The target is a putative pterin-4-alpha-carbinolamine dehydratase from Pseudomonadota.

Target sequence: MTDLIHQSCKPLASGTPALPDSNITTLLQQLHDDWSVQQQPPELLRSFRFKNYYQTMAFVNALAWIAHQEDHHPELEVSYNRCVVHFSTHSIGGISENDFICAAKTDALLATPTEQVKTES

Starting nanobody, numbered sequentially: EVQLVESGGGVVQPGGSLRLSCAASGFTISRYGMYWYRQAAGIERELIASINYYGVTLYVDSVKGRFTISRDNSENTMYLQMNSLRAEDTGLYYCAAFILESGEIDLYWGQGTLVTVSS

Folding the sequences together gives this model.
């Protein structure tokens, strides 16, 4: 099974169904635990918190480069220290594998404590 | 401790070249997006180039085609090759990374390395 981060978003054929709940549950296991699924509207979302507005907007710029590369764009809620990222696929009215691919690549923009060498100085 | 140390800046003539280095410690650069910023006098730092987890590079229009970002994972070091330098490229250059600690994201960068393009 190829993990999400190594895949690329693909155009979806007209009439492609949204992912069923069982696929969503499986794919969530490949993402950071902070991603969640809402149902109305059906979206994959995560909130990111920052020290200040400059750092928030730096993250938004990095995310925009992923969205451009994948030709798959999120909706964003931005305040001075927070960005909420919403992925959905408008052409199918729901959540697709492309949403999960882009979410995994968004996670890869950041280091997490579980991925760092311990730095006890 | 996360540290980023920039080096390789100097004085060059217009049309010249420089290669900047960013030595990283406290994390493994191959697993993360890495970024170059620059700061001209009287201006806030601006993002100019990035390399993502997959090795895909992006550049702002003003440097596209002249600058090349790369990394050497065995040395945990990122590079910025700057060609066809212009006076407007003068500034302090920083490498950067986003680090998540205790539920908050922080953008780390080093002290910077100065590039001066003058005749």
């Amino acid at each position: 099974m190829t993990d999400l981060i190594h895949q690329s978003c693909k155009p979806l054929a007209s009439g492609t169904p949204a992912l069923p709940d069982s696929n969503i549950t499986t794919l969530l296991q490949q993402l950071h635990d902070d991603w969640s699924v809402q149902q109305q509207p059906p979206e994959l979302l995560r909130s990111f918190r920052f020290k200040n507005y400059y750092q928030t907007m730096a993250f938004v710029n990095a995310l925009a480069w992923i969205a451009h590369q994948e030709d798959h764009h999120p909706e964003l809620e931005v305040s001075y220290n927070r960005c909420v990222v919403h992925f959905s696929t408008h052409s199918i009215g729901g959540i697709s594998e492309n949403d999960f691919i882009c979410a995994a690549k968004t996670d890869a923009l950041l280091a997490t404590p579980t991925e760092q060498v311990k730095t006890e100085s | 401790e996360v540290q980023l140390v920039e080096s390789g800046g100097g004085v060059v003539q217009p049309g010249g070249s420089l290669r900047l280095s960013c030595a990283a410690s406290g994390f493994t650069i191959s697993r993360y997006g890495m970024y170059w910023y620059r700061q001209a006098a009287g201006i806030e730092r601006e993002l100019i180039a990035s390399i993502n987890y997959y090795g895909v590079t992006l550049y702002v229009d003003s440097v596209k085609g002249r600058f090349t970002i790369s990394r050497d994972n065995s040395e945990n070091t990122m590079y910025l090759q700057m060609n066809s330098l212009r006076a407007e490229d003068t500034g302090l250059y920083y490498c950067a990374a986003f680090i998540l600690e205790s539920g908050e994201i922080d953008l780390y960068w080093g002290q910077g390395t100065l590039v001066t393009v003058s005749s």

All structures and binding changes here are computed predictions, not lab measurements.

Problem: What does Y54D do in the binder's CDR2 loop, where Tyr54 touches the target's Ile5 and Lys105 and hydrogen-bonds to Ile5's backbone?

Solution: Predicted affinity is higher, and this mutant becomes the baseline. Asp54 still touches Ile5 and hydrogen-bonds to the target's His6, which may outweigh repulsion from the target's nearby Asp3.

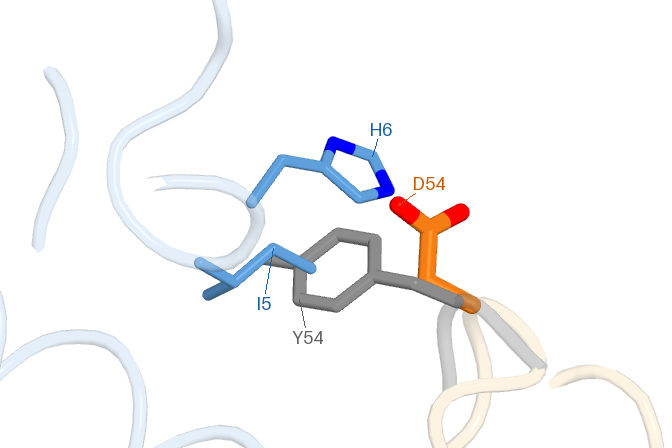
Y54D, with the old side chain gray, the new one orange and the target's Ile5 and His6 blue. Only one of the repeated predictions is pictured each time, with dashes for its possible hydrogen bonds; some don't hold up in repeat predictions, and the text doesn't count them.

Problem: In CDR1, Tyr35 rests on the target's Leu109 and hydrogen-bonds to its backbone. How does Y35R fare?

Solution: It is expected to hurt, so Tyr35 stays. The mutant cannot be placed reliably, but a flexible, charged side chain may be a poor neighbor for leucine.

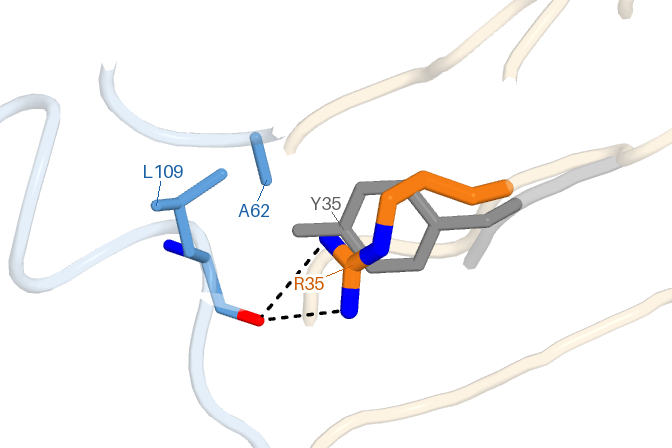
Y35R beside the target's Ala62 and Leu109.

Problem: Phe98 in CDR3 sits against the target's Ala58, Phe59 and Leu110. What happens with F98V?

Solution: The predicted loss is large, and Phe98 stays. No dependable structure emerges, but valine is probably too short to cover this hydrophobic patch.

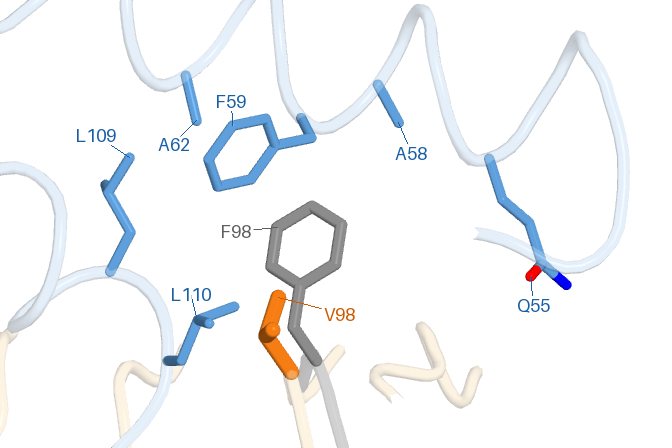
F98V among the target's Ala58, Phe59 and Leu110.

Problem: What about L107H, where CDR3's Leu107 touches the target's Gln55 and hydrogen-bonds to it through its own backbone?

Solution: This mutant is predicted to bind far more weakly and is dropped. Its contacts are uncertain. Histidine offers the same backbone groups, so its polar ring is the likelier cause.

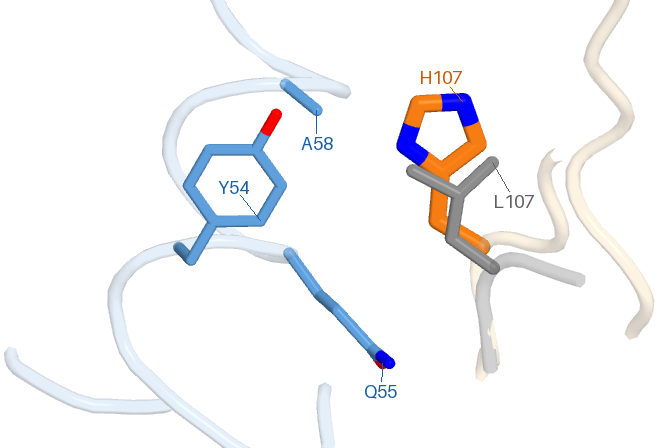
L107H near the target's Tyr54, Gln55 and Ala58.

Problem: How does F98L, with a longer side chain than valine, affect Phe98's hold on the target's Ala58, Phe59 and Leu110?

Solution: Predicted affinity is lower, though less drastically than with valine, and Phe98 remains. The pose is again unreliable, but the trend suggests that this patch rewards a large hydrophobic surface.

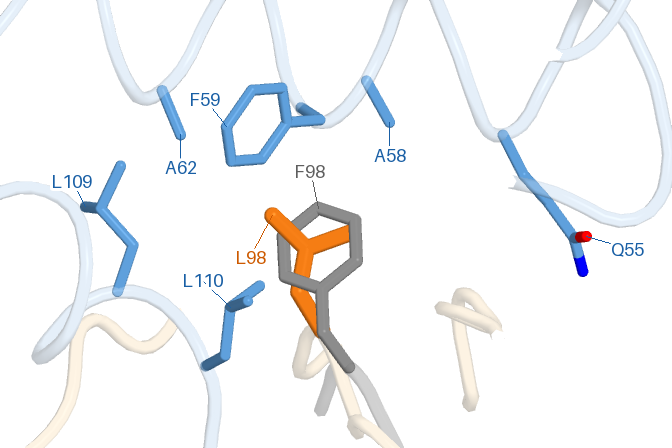
F98L facing the target's Ala58, Phe59 and Leu110.

Problem: CDR2's Leu58 touches the target's Trp65 and Gln69, while CDR3's Glu104 only grazes the target's Arg49, Phe50 and Lys51. What does L58Y+E104I do?

Solution: The pair is predicted to improve binding and joins the baseline. Tyr58 additionally reaches the target's Ile66, and Ile104 settles against Phe50 and Lys51. This mutant alone cannot say which substitution matters.

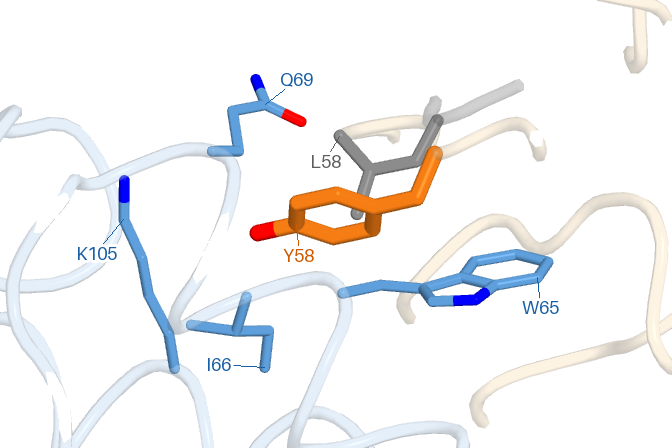
L58Y with the target's Trp65, Ile66 and Gln69.

Problem: Tyr35 hydrogen-bonds to the target's Leu109 backbone. CDR3's Ile105 nestles against the target's Phe48, Phe50 and Leu110 and pairs backbones with its Arg49. What comes of Y35L+I105S?

Solution: A large predicted loss rules the pair out, leaving no trustworthy pose. Leucine lacks tyrosine's hydroxyl and serine lacks isoleucine's hydrophobic bulk, so either or both could be responsible.

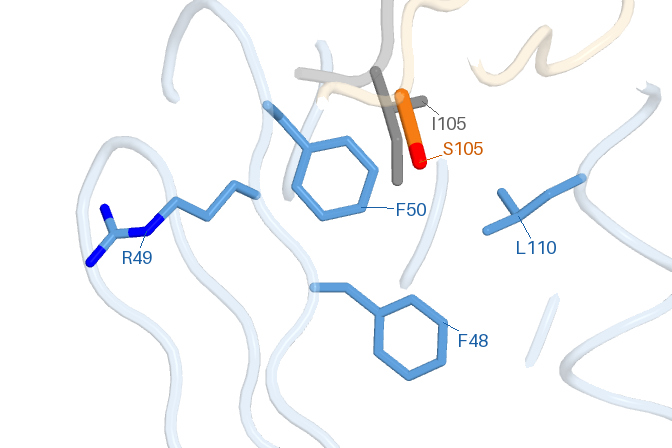
I105S beside the target's Phe48, Arg49, Phe50 and Leu110.

Problem: The binder's Asp54 touches the target's Ile5 and His6, hydrogen-bonding to the latter. What if D54Y restores tyrosine?

Solution: Predicted affinity is much lower, so Asp54 stays. Tyrosine touches both residues, but the His6 hydrogen bond disappears and the binder shifts. That bond may help position the loop.

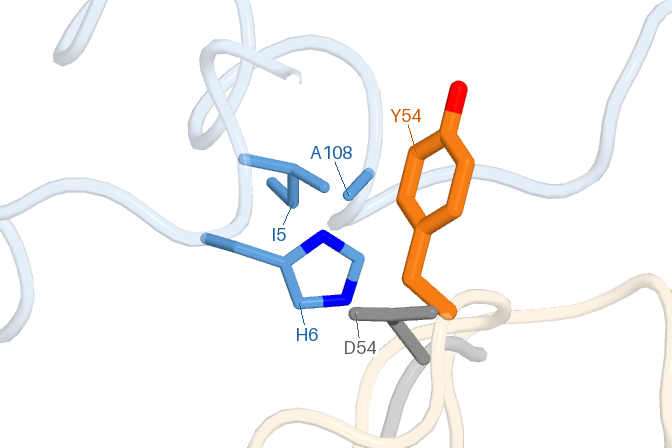
D54Y near the target's Ile5, His6 and Ala108.

Problem: Tyr58 lies against the target's Trp65, Ile66 and Gln69. What does the reversal Y58L do?

Solution: Predicted binding is about the same, and the baseline keeps Tyr58. Leucine gives up only Ile66, which points to E104I as the source of that pair's gain.

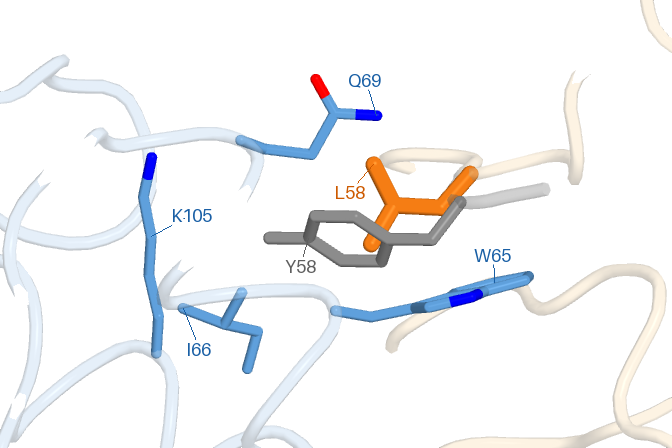
Y58L beside the target's Trp65, Ile66 and Gln69.

Problem: And Y58Q, which replaces the ring touching the target's Trp65, Ile66 and Gln69 with a polar amide?

Solution: Again the prediction hardly moves, and Tyr58 stays. Gln58 touches only Trp65, so the other contacts appear dispensable.

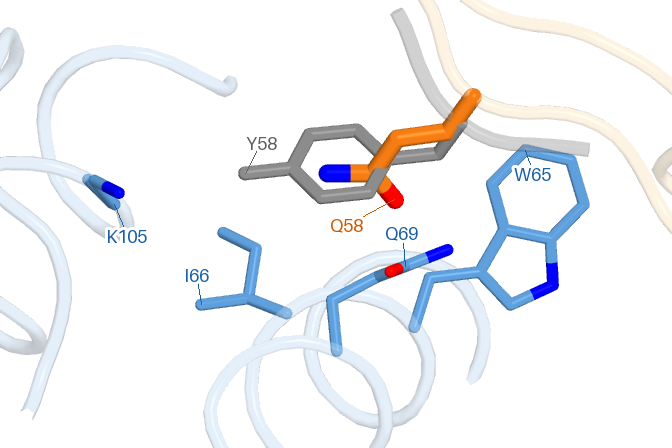
Y58Q with the target's Trp65, Ile66 and Gln69.

Problem: CDR1's Arg31 forms a salt bridge with the target's Glu115, pairs backbones with its Thr112 and sits near its like-charged Lys118. What follows from R31G?

Solution: Predicted affinity is essentially unchanged, and Arg31 is retained. Gly31 merely brushes the target's Ala108. New backbone hydrogen bonds, from the binder's Gly33 and Phe98 to the target's Ala108 and Ala111, may offset the lost contacts.

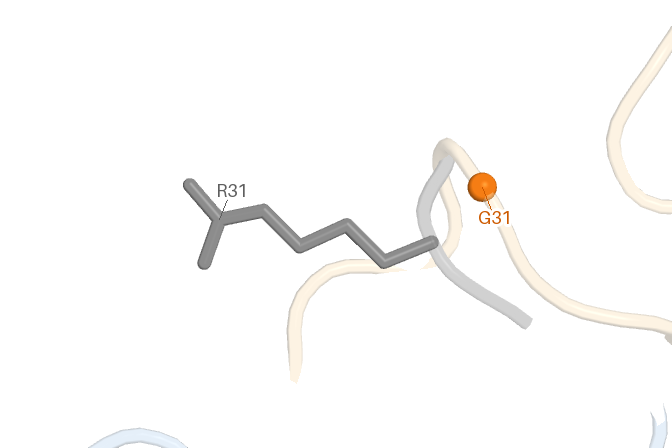
R31G, with no target residue close enough to draw.

Problem: Leu100 in CDR3 touches the target's Gln116 and Glu120, and its backbone hydrogen-bonds to the target's Thr119. How does L100Y compare?

Solution: It is predicted to be neutral and is not kept. Tyr100 retains only the Gln116 contact, suggesting that the very end of the target contributes little.

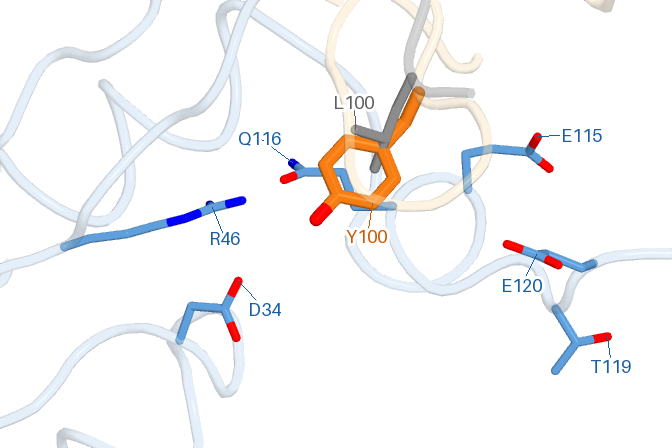
L100Y near the target's Gln116, Thr119 and Glu120.

Problem: What does I104Q do where the binder's Ile104 meets the target's Phe50 and Lys51?

Solution: Expected binding holds steady, and Ile104 stays. Glutamine touches the same residues. Since it serves as well as isoleucine, the earlier gain may owe more to removing glutamate's charge than to adding hydrophobicity.

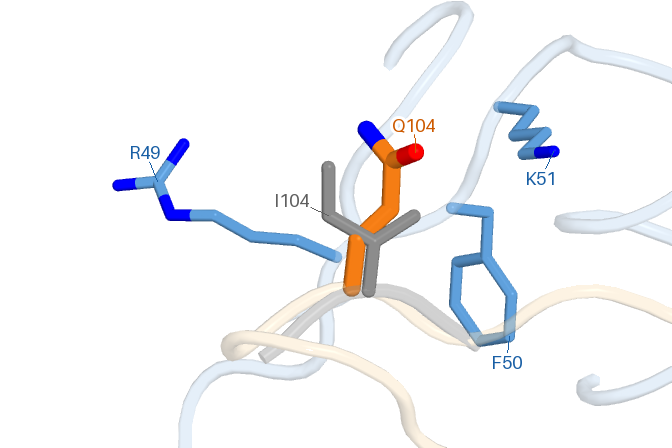
I104Q beside the target's Arg49, Phe50 and Lys51.

Problem: CDR1's Tyr32 leans on the target's Ala111 and Glu115, hydrogen-bonding to the glutamate. What is the effect of Y32H?

Solution: The mutant is predicted to bind more tightly and becomes the baseline. His32 touches both residues without that hydrogen bond. Arg31 no longer sits near the target's Lys118, but the contacts do not clearly explain the gain.

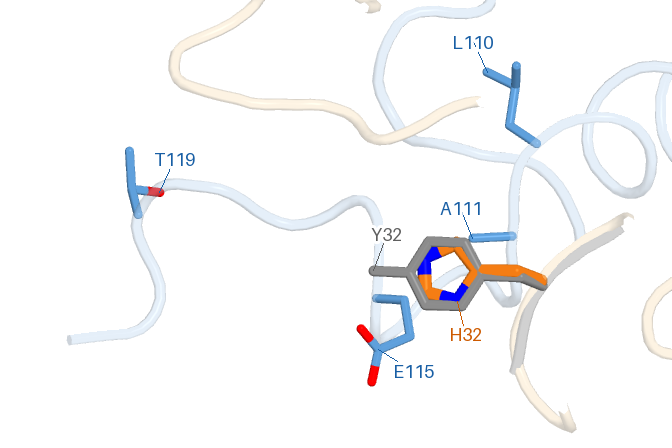
Y32H with the target's Ala111 and Glu115.

Problem: With His32 in place, Asp54 still touches the target's Ile5 and hydrogen-bonds to its His6. How does D54Y fare in this setting?

Solution: It is predicted to impair binding, so Asp54 remains. Tyrosine now hydrogen-bonds to the target's Glu70 and Lys105, apparently a poor trade for His6.

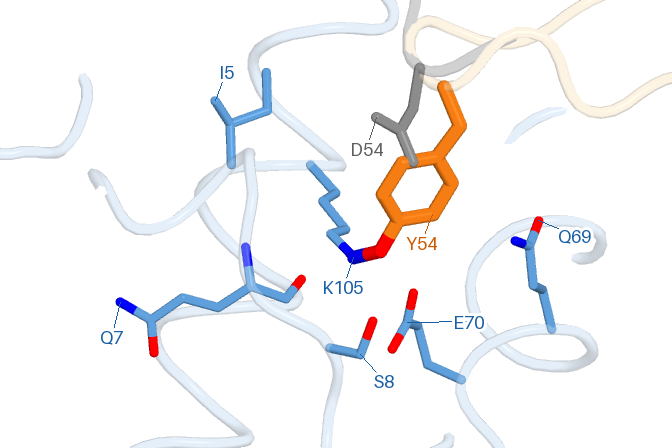
D54Y near the target's Ile5, Glu70 and Lys105.

Problem: Gly33 in CDR1 pairs backbones with the target's Leu110. What happens when G33A adds a methyl group?

Solution: The result is a predicted gain, and the substitution is kept. Ala33 preserves the hydrogen bond and touches the target's Leu109, probably filling a small gap and perhaps stiffening the loop.

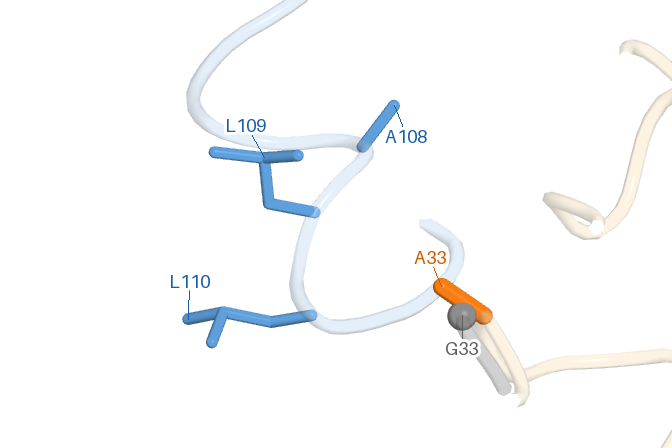
G33A beside the target's Ala108, Leu109 and Leu110.

The best design carries Y32H+G33A+Y54D+L58Y+E104I. Its predicted affinity is far higher than the starting nanobody's, with moderate confidence in the modelled interface.

Final sequence: EVQLVESGGGVVQPGGSLRLSCAASGFTISRHAMYWYRQAAGIERELIASINYDGVTYYVDSVKGRFTISRDNSENTMYLQMNSLRAEDTGLYYCAAFILESGIIDLYWGQGTLVTVSS

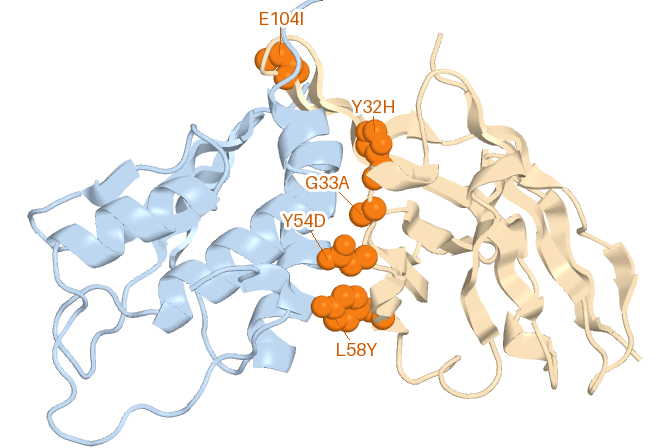
The final complex, with the target pale blue, the binder pale orange and the substituted side chains as orange spheres.

For this target, the predictions favor hydrophobic anchors in CDR3: Phe98 against the target's Ala58, Phe59 and Leu110, and Leu107 against its Gln55. Avoid shrinking the first or putting histidine at the second. Ile105 looks like another anchor, though it changes only as part of a pair.

In the other loops, they favor Asp54 over tyrosine beside the target's His6, His32 against its Ala111 and Glu115, and a small Ala33 together with Tyr35, rather than arginine, at its Leu109. Binder position 104 appears to prefer an uncharged side chain to glutamate, while positions 31, 58 and 100 tolerate the substitutions tried.